Nanobody variants against a DUF35 domain-containing protein from Halobacteriales

Target sequence: MSLTHDDWTTALENGDLLGVRCSDCGATYGTPFAVCNDCGGRDLETTELPEEGEIYTETTVQVPPTGFEGPYQVGTVQLDGARVTARLEGDVEIGDRVVFDGAIDESGDIAPVFRAE

Starting nanobody, numbered sequentially along the chain: EVQLLESGGGEVQPGGSLRLSCAASGFTISTVNMSWYRQAPGKQREWVSVILRNGNTFYAESVKGRFTISRDNAKNTLYLQMSSLRAEDTAVYYCTSRLRVSESRSSFRRYWGQGTLVTVKP

Modelled complex:
Amino acid sequence: MSLTHDDWTTALENGDLLGVRCSDCGATYGTPFAVCNDCGGRDLETTELPEEGEIYTETTVQVPPTGFEGPYQVGTVQLDGARVTARLEGDVEIGDRVVFDGAIDESGDIAPVFRAE
Amino acid sequence: EVQLLESGGGEVQPGGSLRLSCAASGFTISTVNMSWYRQAPGKQREWVSVILRNGNTFYAESVKGRFTISRDNAKNTLYLQMSSLRAEDTAVYYCTSRLRVSESRSSFRRYWGQGTLVTVKP
Repeated sequence: MSLTHDDWTTALENGDLLGVRCSDCGATYGTPFAVCNDCGGRDLETTELPEEGEIYTETTVQVPPTGFEGPYQVGTVQLDGARVTARLEGDVEIGDRVVFDGAIDESGDIAPVFRAE
Repeated sequence: EVQLLESGGGEVQPGGSLRLSCAASGFTISTVNMSWYRQAPGKQREWVSVILRNGNTFYAESVKGRFTISRDNAKNTLYLQMSSLRAEDTAVYYCTSRLRVSESRSSFRRYWGQGTLVTVKP
């Protein structure tokens, strides 16, 4: 019943961004958790997240780590009630509208990509 | 050319069952995620269920335990078995998938079927 990290990654790699919503308090997360970080509830239901959102935070990595090409932006996208850490494209700023556009493999860790509208 | 063609909708009494089908062409359904959405009159389109590439399934809370998503890879067809139907299940049901449009970039486009109407009589 629970959304696993492996299933979350599989969905993401094939174009779907899944998350979980706490049935007790309504908090929504863009990464699968077993326990609600807001209220401690354990009834977390799978949901599909919106594909459009707004930049909540961003930073530019000017000198990327080994194995990455840069410079590039990373940050947090607000999707209704959930925040999702993502690779950002299109020279975005806080408050900009962005659209989910796939995934990137960051040295074995899969991350969502959001792009300026 | 990508096509998704839903069928199996109709009128049913409360507590009844229907099986929706979605025949896919132009891509292989076993290589992607496949989803059902629905839109009731006057409401926004809402997610119902997804079957992932790996075969694992997830459901909206409102349909969990009553609906079953499945696929027949040999027929390239997605199904939604609906049971214990209620008036609030009345909606146009859509089959959908996001498909990769470029191998060198992780860009996706969402394709929708035409929809099939399910009416649960009061």

All structures and changes in binding described here are computed predictions, with no measurement to confirm them.

Candidate 1. Changing the binder's Asn33 to Gly in CDR1 and Arg110 to Gly in CDR3 is predicted to weaken binding. Asn33 hydrogen-bonds to target Asp16 and the Ala11 backbone, while Arg110 forms salt bridges with target Asp16, Glu48 and Glu51. The glycines offer only a backbone hydrogen bond from position 33 to target Asn14, and the pose shifts. Losing these polar partners probably explains the cost. The starting design remains the incumbent.

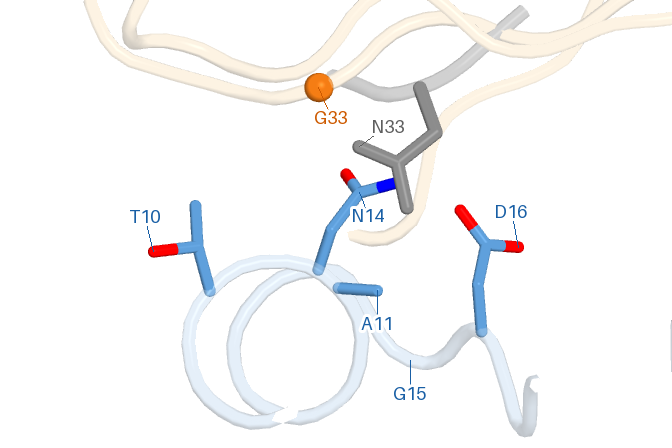
Asn33 to Gly, with the old side chain gray, the replacement orange and target residues, including Ala11, Asn14 and Asp16, blue. The close-ups each come from a single predicted structure, whose polar contacts are dashed; the description keeps to bonds found in a majority of the models.

Candidate 2. Leu52 to Asn in CDR2, with Ser106 to Asn in CDR3, is strongly disfavored by the calculation. Leu52 rests against target Asp7, Thr10 and Ala11, a helical patch, whereas Ser106 only grazes target residues 101 to 103. The candidate has no reliable pose, so lost hydrophobic packing at position 52 is a plausible but unproven cause.

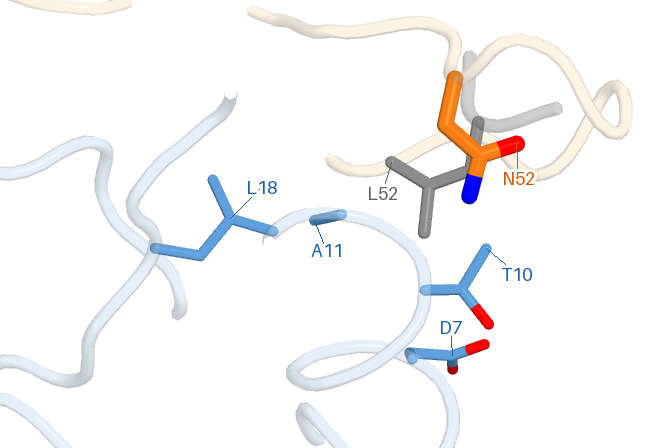
Leu52 to Asn beside target Asp7, Thr10 and Ala11.

Candidate 3. Leu52 to Lys and Asn56 to Ser, both in CDR2, are predicted to diminish binding sharply. In the incumbent, both positions contact target Asp7, Asn56 through a hydrogen bond. Lysine might seem a match for that acid, but its charged tip may suit the neighboring target Thr10 and Ala11 poorly. No dependable complex emerges to check this.

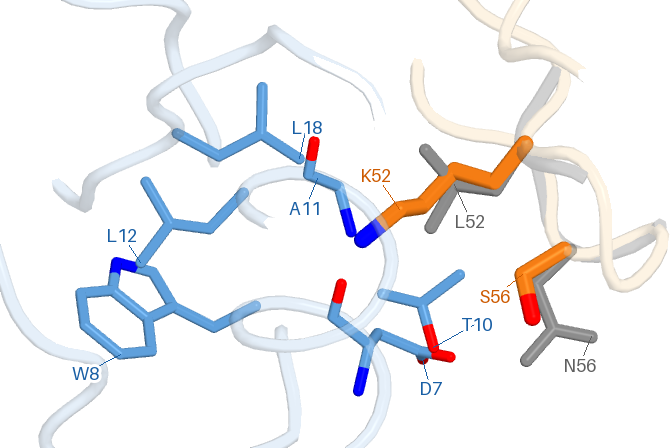
Leu52 to Lys and Asn56 to Ser, laid onto the earlier design's pose, near target Asp7, Thr10 and Ala11.

Candidate 4. Arg98 to Lys in CDR3 is predicted to strengthen binding. Lysine keeps the salt bridge to target Glu51 and the hydrogen bond to the Gly15 backbone, while giving up contact with target Phe100. Binder Val32 and Asn33 now meet target Asn14, though binder Arg110 loses its bridge to Glu48. The smaller cation may let CDR1 settle closer. This candidate becomes the incumbent.

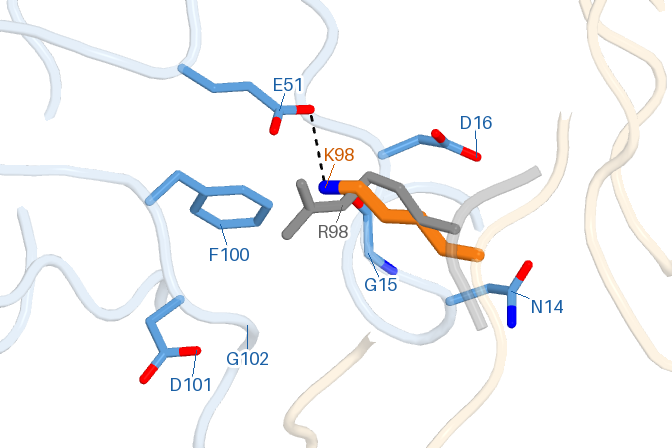
Arg98 to Lys with target Gly15, Glu51 and Phe100.

Candidate 5. Asn33 to Glu in CDR1, with Ser107 to Tyr in CDR3, is predicted to weaken binding greatly. Asn33 now hydrogen-bonds with target Ala11, Asn14 and Asp16, while Ser107 hardly reaches target Asp101. Glutamate would remove a side-chain hydrogen-bond donor and put negative charge beside Asp16. That is a likely liability, although the candidate cannot be placed with confidence.

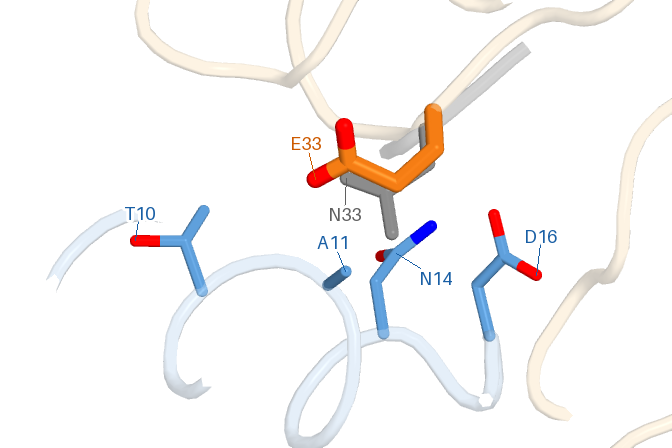
Asn33 to Glu near target Ala11, Asn14 and Asp16.

Candidate 6. The pairing of Asn33 to His and Asn56 to Phe is heavily disfavored by the calculation. Rings replace two small amides, one bonded to the target's Ala11 and Asp16, the other to its Asp7. The bulkier groups may fail to reproduce those hydrogen bonds, but the pose is uncertain and neither replacement can be blamed alone.

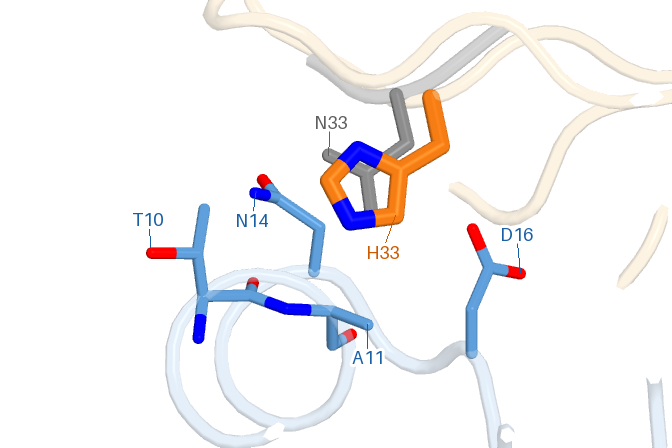
Asn33 to His near target Ala11, Asn14 and Asp16.

Candidate 7. Phe108 to Lys in CDR3 is predicted to diminish binding. The ring lies across target Asn14, Gly15 and Gly102, whereas lysine reaches only Asn14, to which it hydrogen-bonds. Farther away, binder Glu61 loses its links to target Arg21 and Ser23. Glycines leave the backbone exposed, and a flat ring probably covers that surface better than a flexible, charged chain.

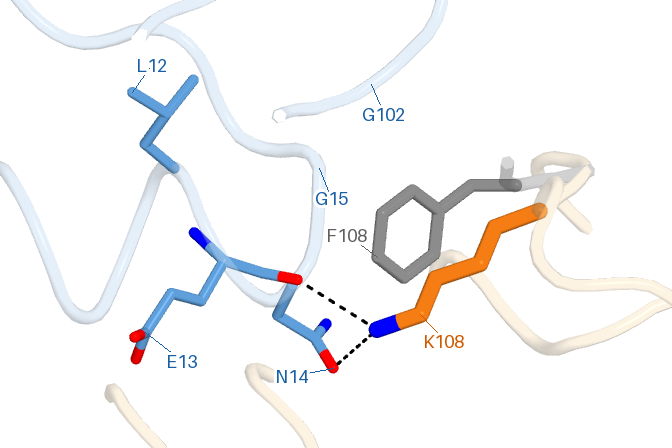
Phe108 to Lys with target Asn14, Gly15 and Gly102.

Candidate 8. Together, Leu52 to Met and Phe108 to Asn are predicted to weaken binding severely. Asparagine removes the ring over target Gly15 and Gly102. Methionine stays hydrophobic but lacks the branched shape that leucine presents to target Thr10 and Ala11. Either loss could matter, and there is no trustworthy pose to inspect.

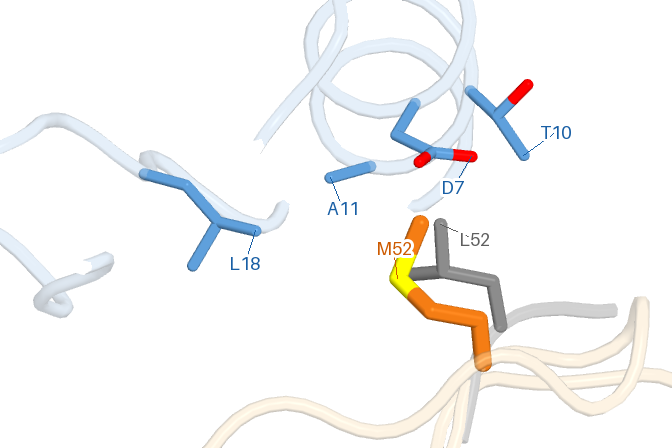
Leu52 to Met beside target Asp7, Thr10 and Ala11.

Candidate 9. Arg53 to Thr in CDR2, with Ser104 to Gly in CDR3, is favored by the calculation. Arg53 contacts target Thr10 and forms a salt bridge with Glu13, while threonine only brushes the target. Position 104 makes no lasting contact in either form. Binder Arg100 gains a hydrogen bond to the target's Glu13 backbone, but CDR1 loses contacts with Asn14. These contacts do not clearly explain the gain. Both replacements enter the incumbent.

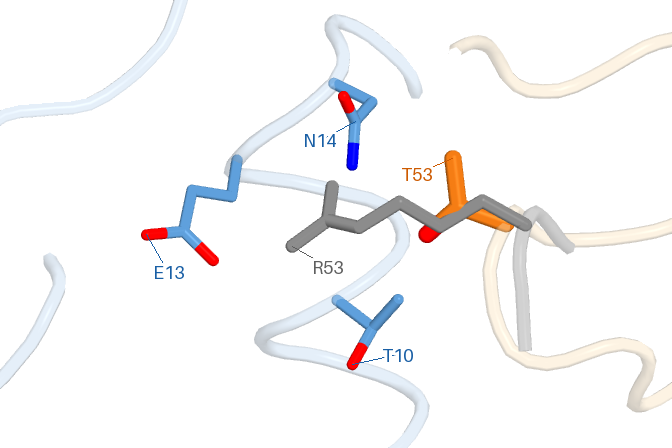
Arg53 to Thr near target Thr10, Glu13 and Asn14.

Candidate 10. Ser106 to Leu and Ser107 to Arg, neighbors in CDR3, are predicted to boost binding. Ser106 hydrogen-bonds to the backbone of target Ala103; leucine pairs with it backbone to backbone and also packs against target Glu13 and Ala103. Arg107 turns a marginal contact with target Asp101 into a salt bridge, despite lying near target Arg115. Binder Arg105 also gains contacts with target Asp101 and Ile104. The pair seems to fasten the loop along this strand, and both are carried forward.

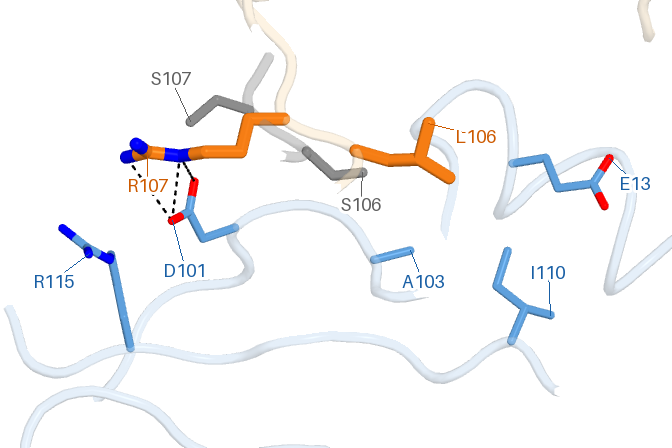
Ser106 to Leu and Ser107 to Arg with target Glu13, Asp101, Ala103 and Arg115.

Candidate 11. Tyr59 to Trp in CDR2, with Arg105 to Leu in CDR3, leaves predicted binding about the same. Tyr59 skims target Thr46, while tryptophan leans on target Met1. Leucine gives up all of Arg105's steady contacts, including salt bridges to target Glu89 and Asp101. Either the replacements offset each other or those bridges contribute little. The incumbent stays.

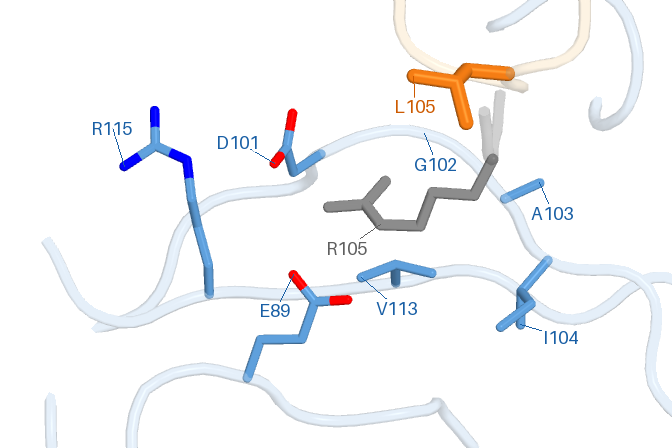
Arg105 to Leu near target Glu89, Asp101, Ile104 and Val113.

Candidate 12. The calculation is indifferent to Val101 to Ile combined with Gly104 to Arg in CDR3. Neither original residue engages the target steadily, nor does the isoleucine. Arg104 reaches target Glu69, but a salt bridge from a flexible loop may barely repay the cost of shedding water and losing mobility. Neither replacement is kept.

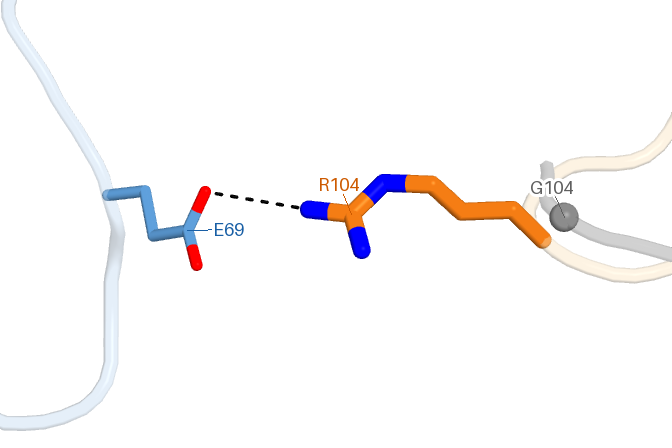
Gly104 to Arg with target Glu69.

Candidate 13. Asn56 to Met in CDR2 is predicted to leave binding essentially unchanged. Methionine retains contact with target Met1 and exchanges the hydrogen bond to target Asp7 for packing against it. That bond appears replaceable, and the incumbent keeps Asn56.

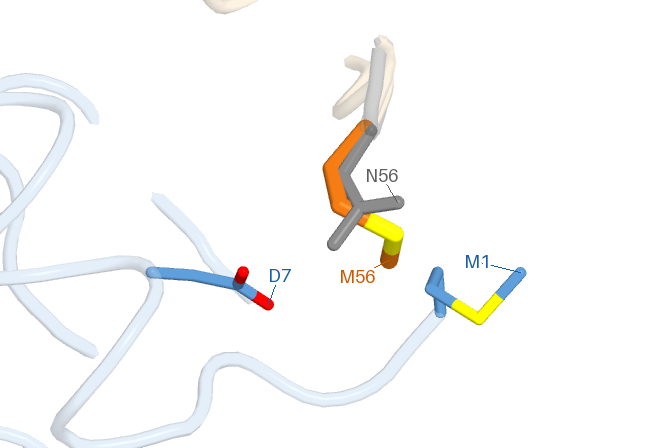
Asn56 to Met beside target Met1 and Asp7.

Candidate 14. Asn56 to Arg is neither favored nor disfavored by the calculation. In place of asparagine's contacts with target Met1 and Asp7, arginine forms a salt bridge to Asp7 and a hydrogen bond to the target's Ser2 backbone. Binder Asn54 loses its own bond to Asp7, which may cancel the benefit.

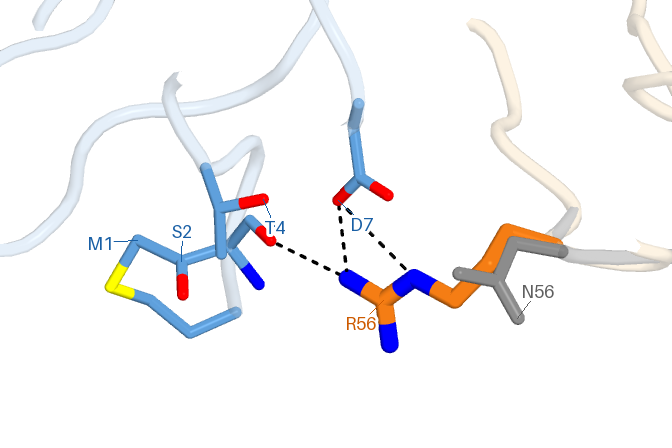
Asn56 to Arg beside target Met1, Ser2 and Asp7.

Candidate 15. Thr31 to Gln in CDR1 makes no appreciable difference to predicted binding. Both side chains only graze target Asn14, so the longer amide apparently finds no useful partner.

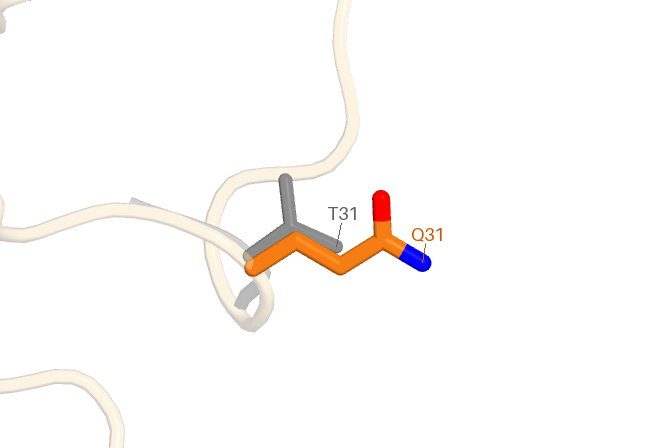
Thr31 to Gln, with no target residue close enough to be drawn.

Candidate 16. With Leu106 to Lys in CDR3, predicted binding holds level. Lysine preserves the packing against target Glu13 and Ala103 and the backbone pairing with Ala103. Its aliphatic stem can probably stand in for leucine, which remains in the incumbent.

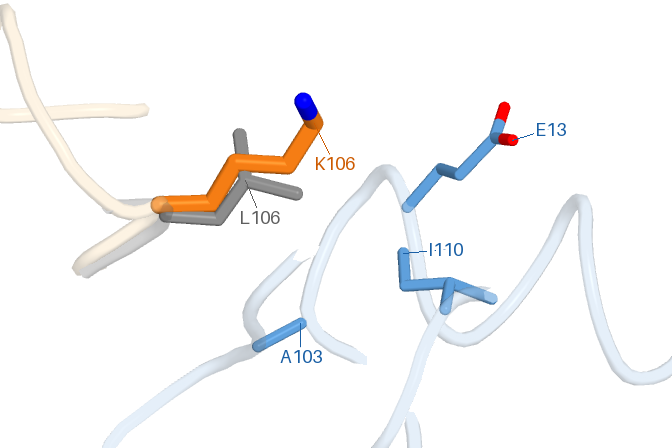
Leu106 to Lys with target Glu13, Ala103 and Ile110.

Candidate 17. Ser35 to Lys in CDR1 is neutral in the calculation. Serine scarcely meets target Asp16, while lysine forms salt bridges with both Asp16 and Glu48. Binder Arg110 already serves those acids and now loses its bridge to target Glu51, suggesting that another cation mostly redistributes the pairing.

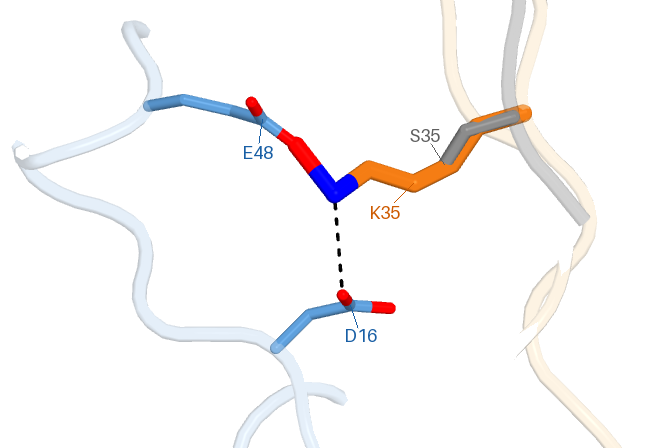
Ser35 to Lys with target Asp16 and Glu48.

Candidate 18. Leu52 to Asp and Phe58 to Tyr, both in CDR2, are predicted to diminish binding greatly. Aspartate gives up leucine's packing on the helix and brings a like charge close to target Asp7. Tyrosine keeps the ring's contacts with target Leu3 and Thr46, loses Met1, gains Leu18 and hydrogen-bonds to Asp7, while binder Asn54 loses its bond to that acid. Repulsion and lost packing at position 52 are the likelier causes, though neither replacement is tested alone.

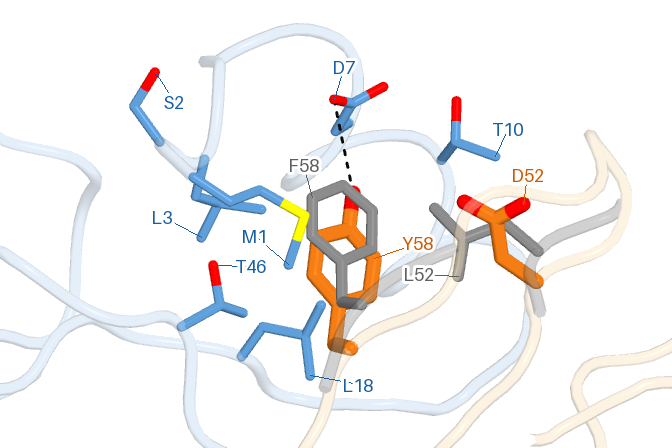
Phe58 to Tyr and Leu52 to Asp near target Leu3, Asp7, Leu18 and Thr46.

The best design overall is candidate 10, which carries Arg53 to Thr, Arg98 to Lys, Ser104 to Gly, Ser106 to Leu and Ser107 to Arg. Its modelled interface is confident, and the calculation strongly favors it over the start.

Final sequence: EVQLLESGGGEVQPGGSLRLSCAASGFTISTVNMSWYRQAPGKQREWVSVILTNGNTFYAESVKGRFTISRDNAKNTLYLQMSSLRAEDTAVYYCTSKLRVSEGRLRFRRYWGQGTLVTVKP

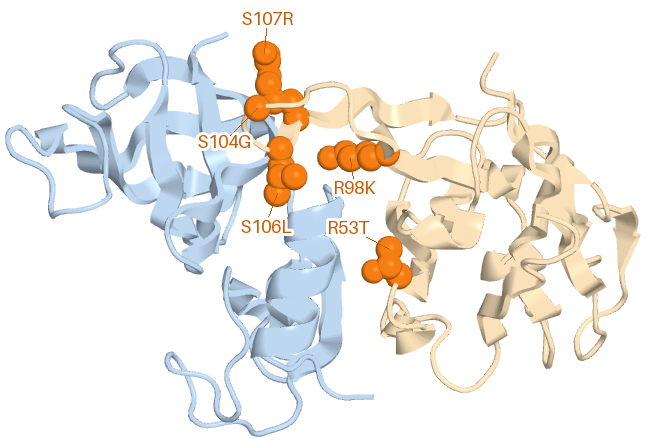
The whole final complex, with the target pale blue, the binder pale orange and side chains that differ from the start as orange spheres.

The predictions favor a binder that combines well-placed positive charge with close hydrophobic packing. Binder Lys98 and Arg110 serve the target's acidic cluster of Asp16, Glu48 and Glu51, with lysine preferred over arginine at 98. Binder Leu106 and Arg107 are favored as a pair along the target strand bearing Asp101 and Ala103, and lysine does about as well at 106. Binder Thr53 and Gly104 are also favored together, for unclear reasons. Further salt bridges from binder positions 35, 56 or 104 bring no predicted gain.

For packing, the predictions favor keeping binder Phe108 over target Gly15 and Gly102, and binder Leu52 against the helix at target Thr10 and Ala11. The small, neutral amide of binder Asn33 suits target Ala11 and Asp16. Every candidate altering position 33 or 52 is disfavored, although each also carries a second replacement. Binder Tyr37, Trp47 and Phe58 add aromatic contacts along target residues 46 to 48, but their individual worth is untested. The changes to avoid, on these predictions, are charged or polar residues at 52, acid or bulk at 33, loss of the ring at 108, and stripping the side chains from 33 and 110 together.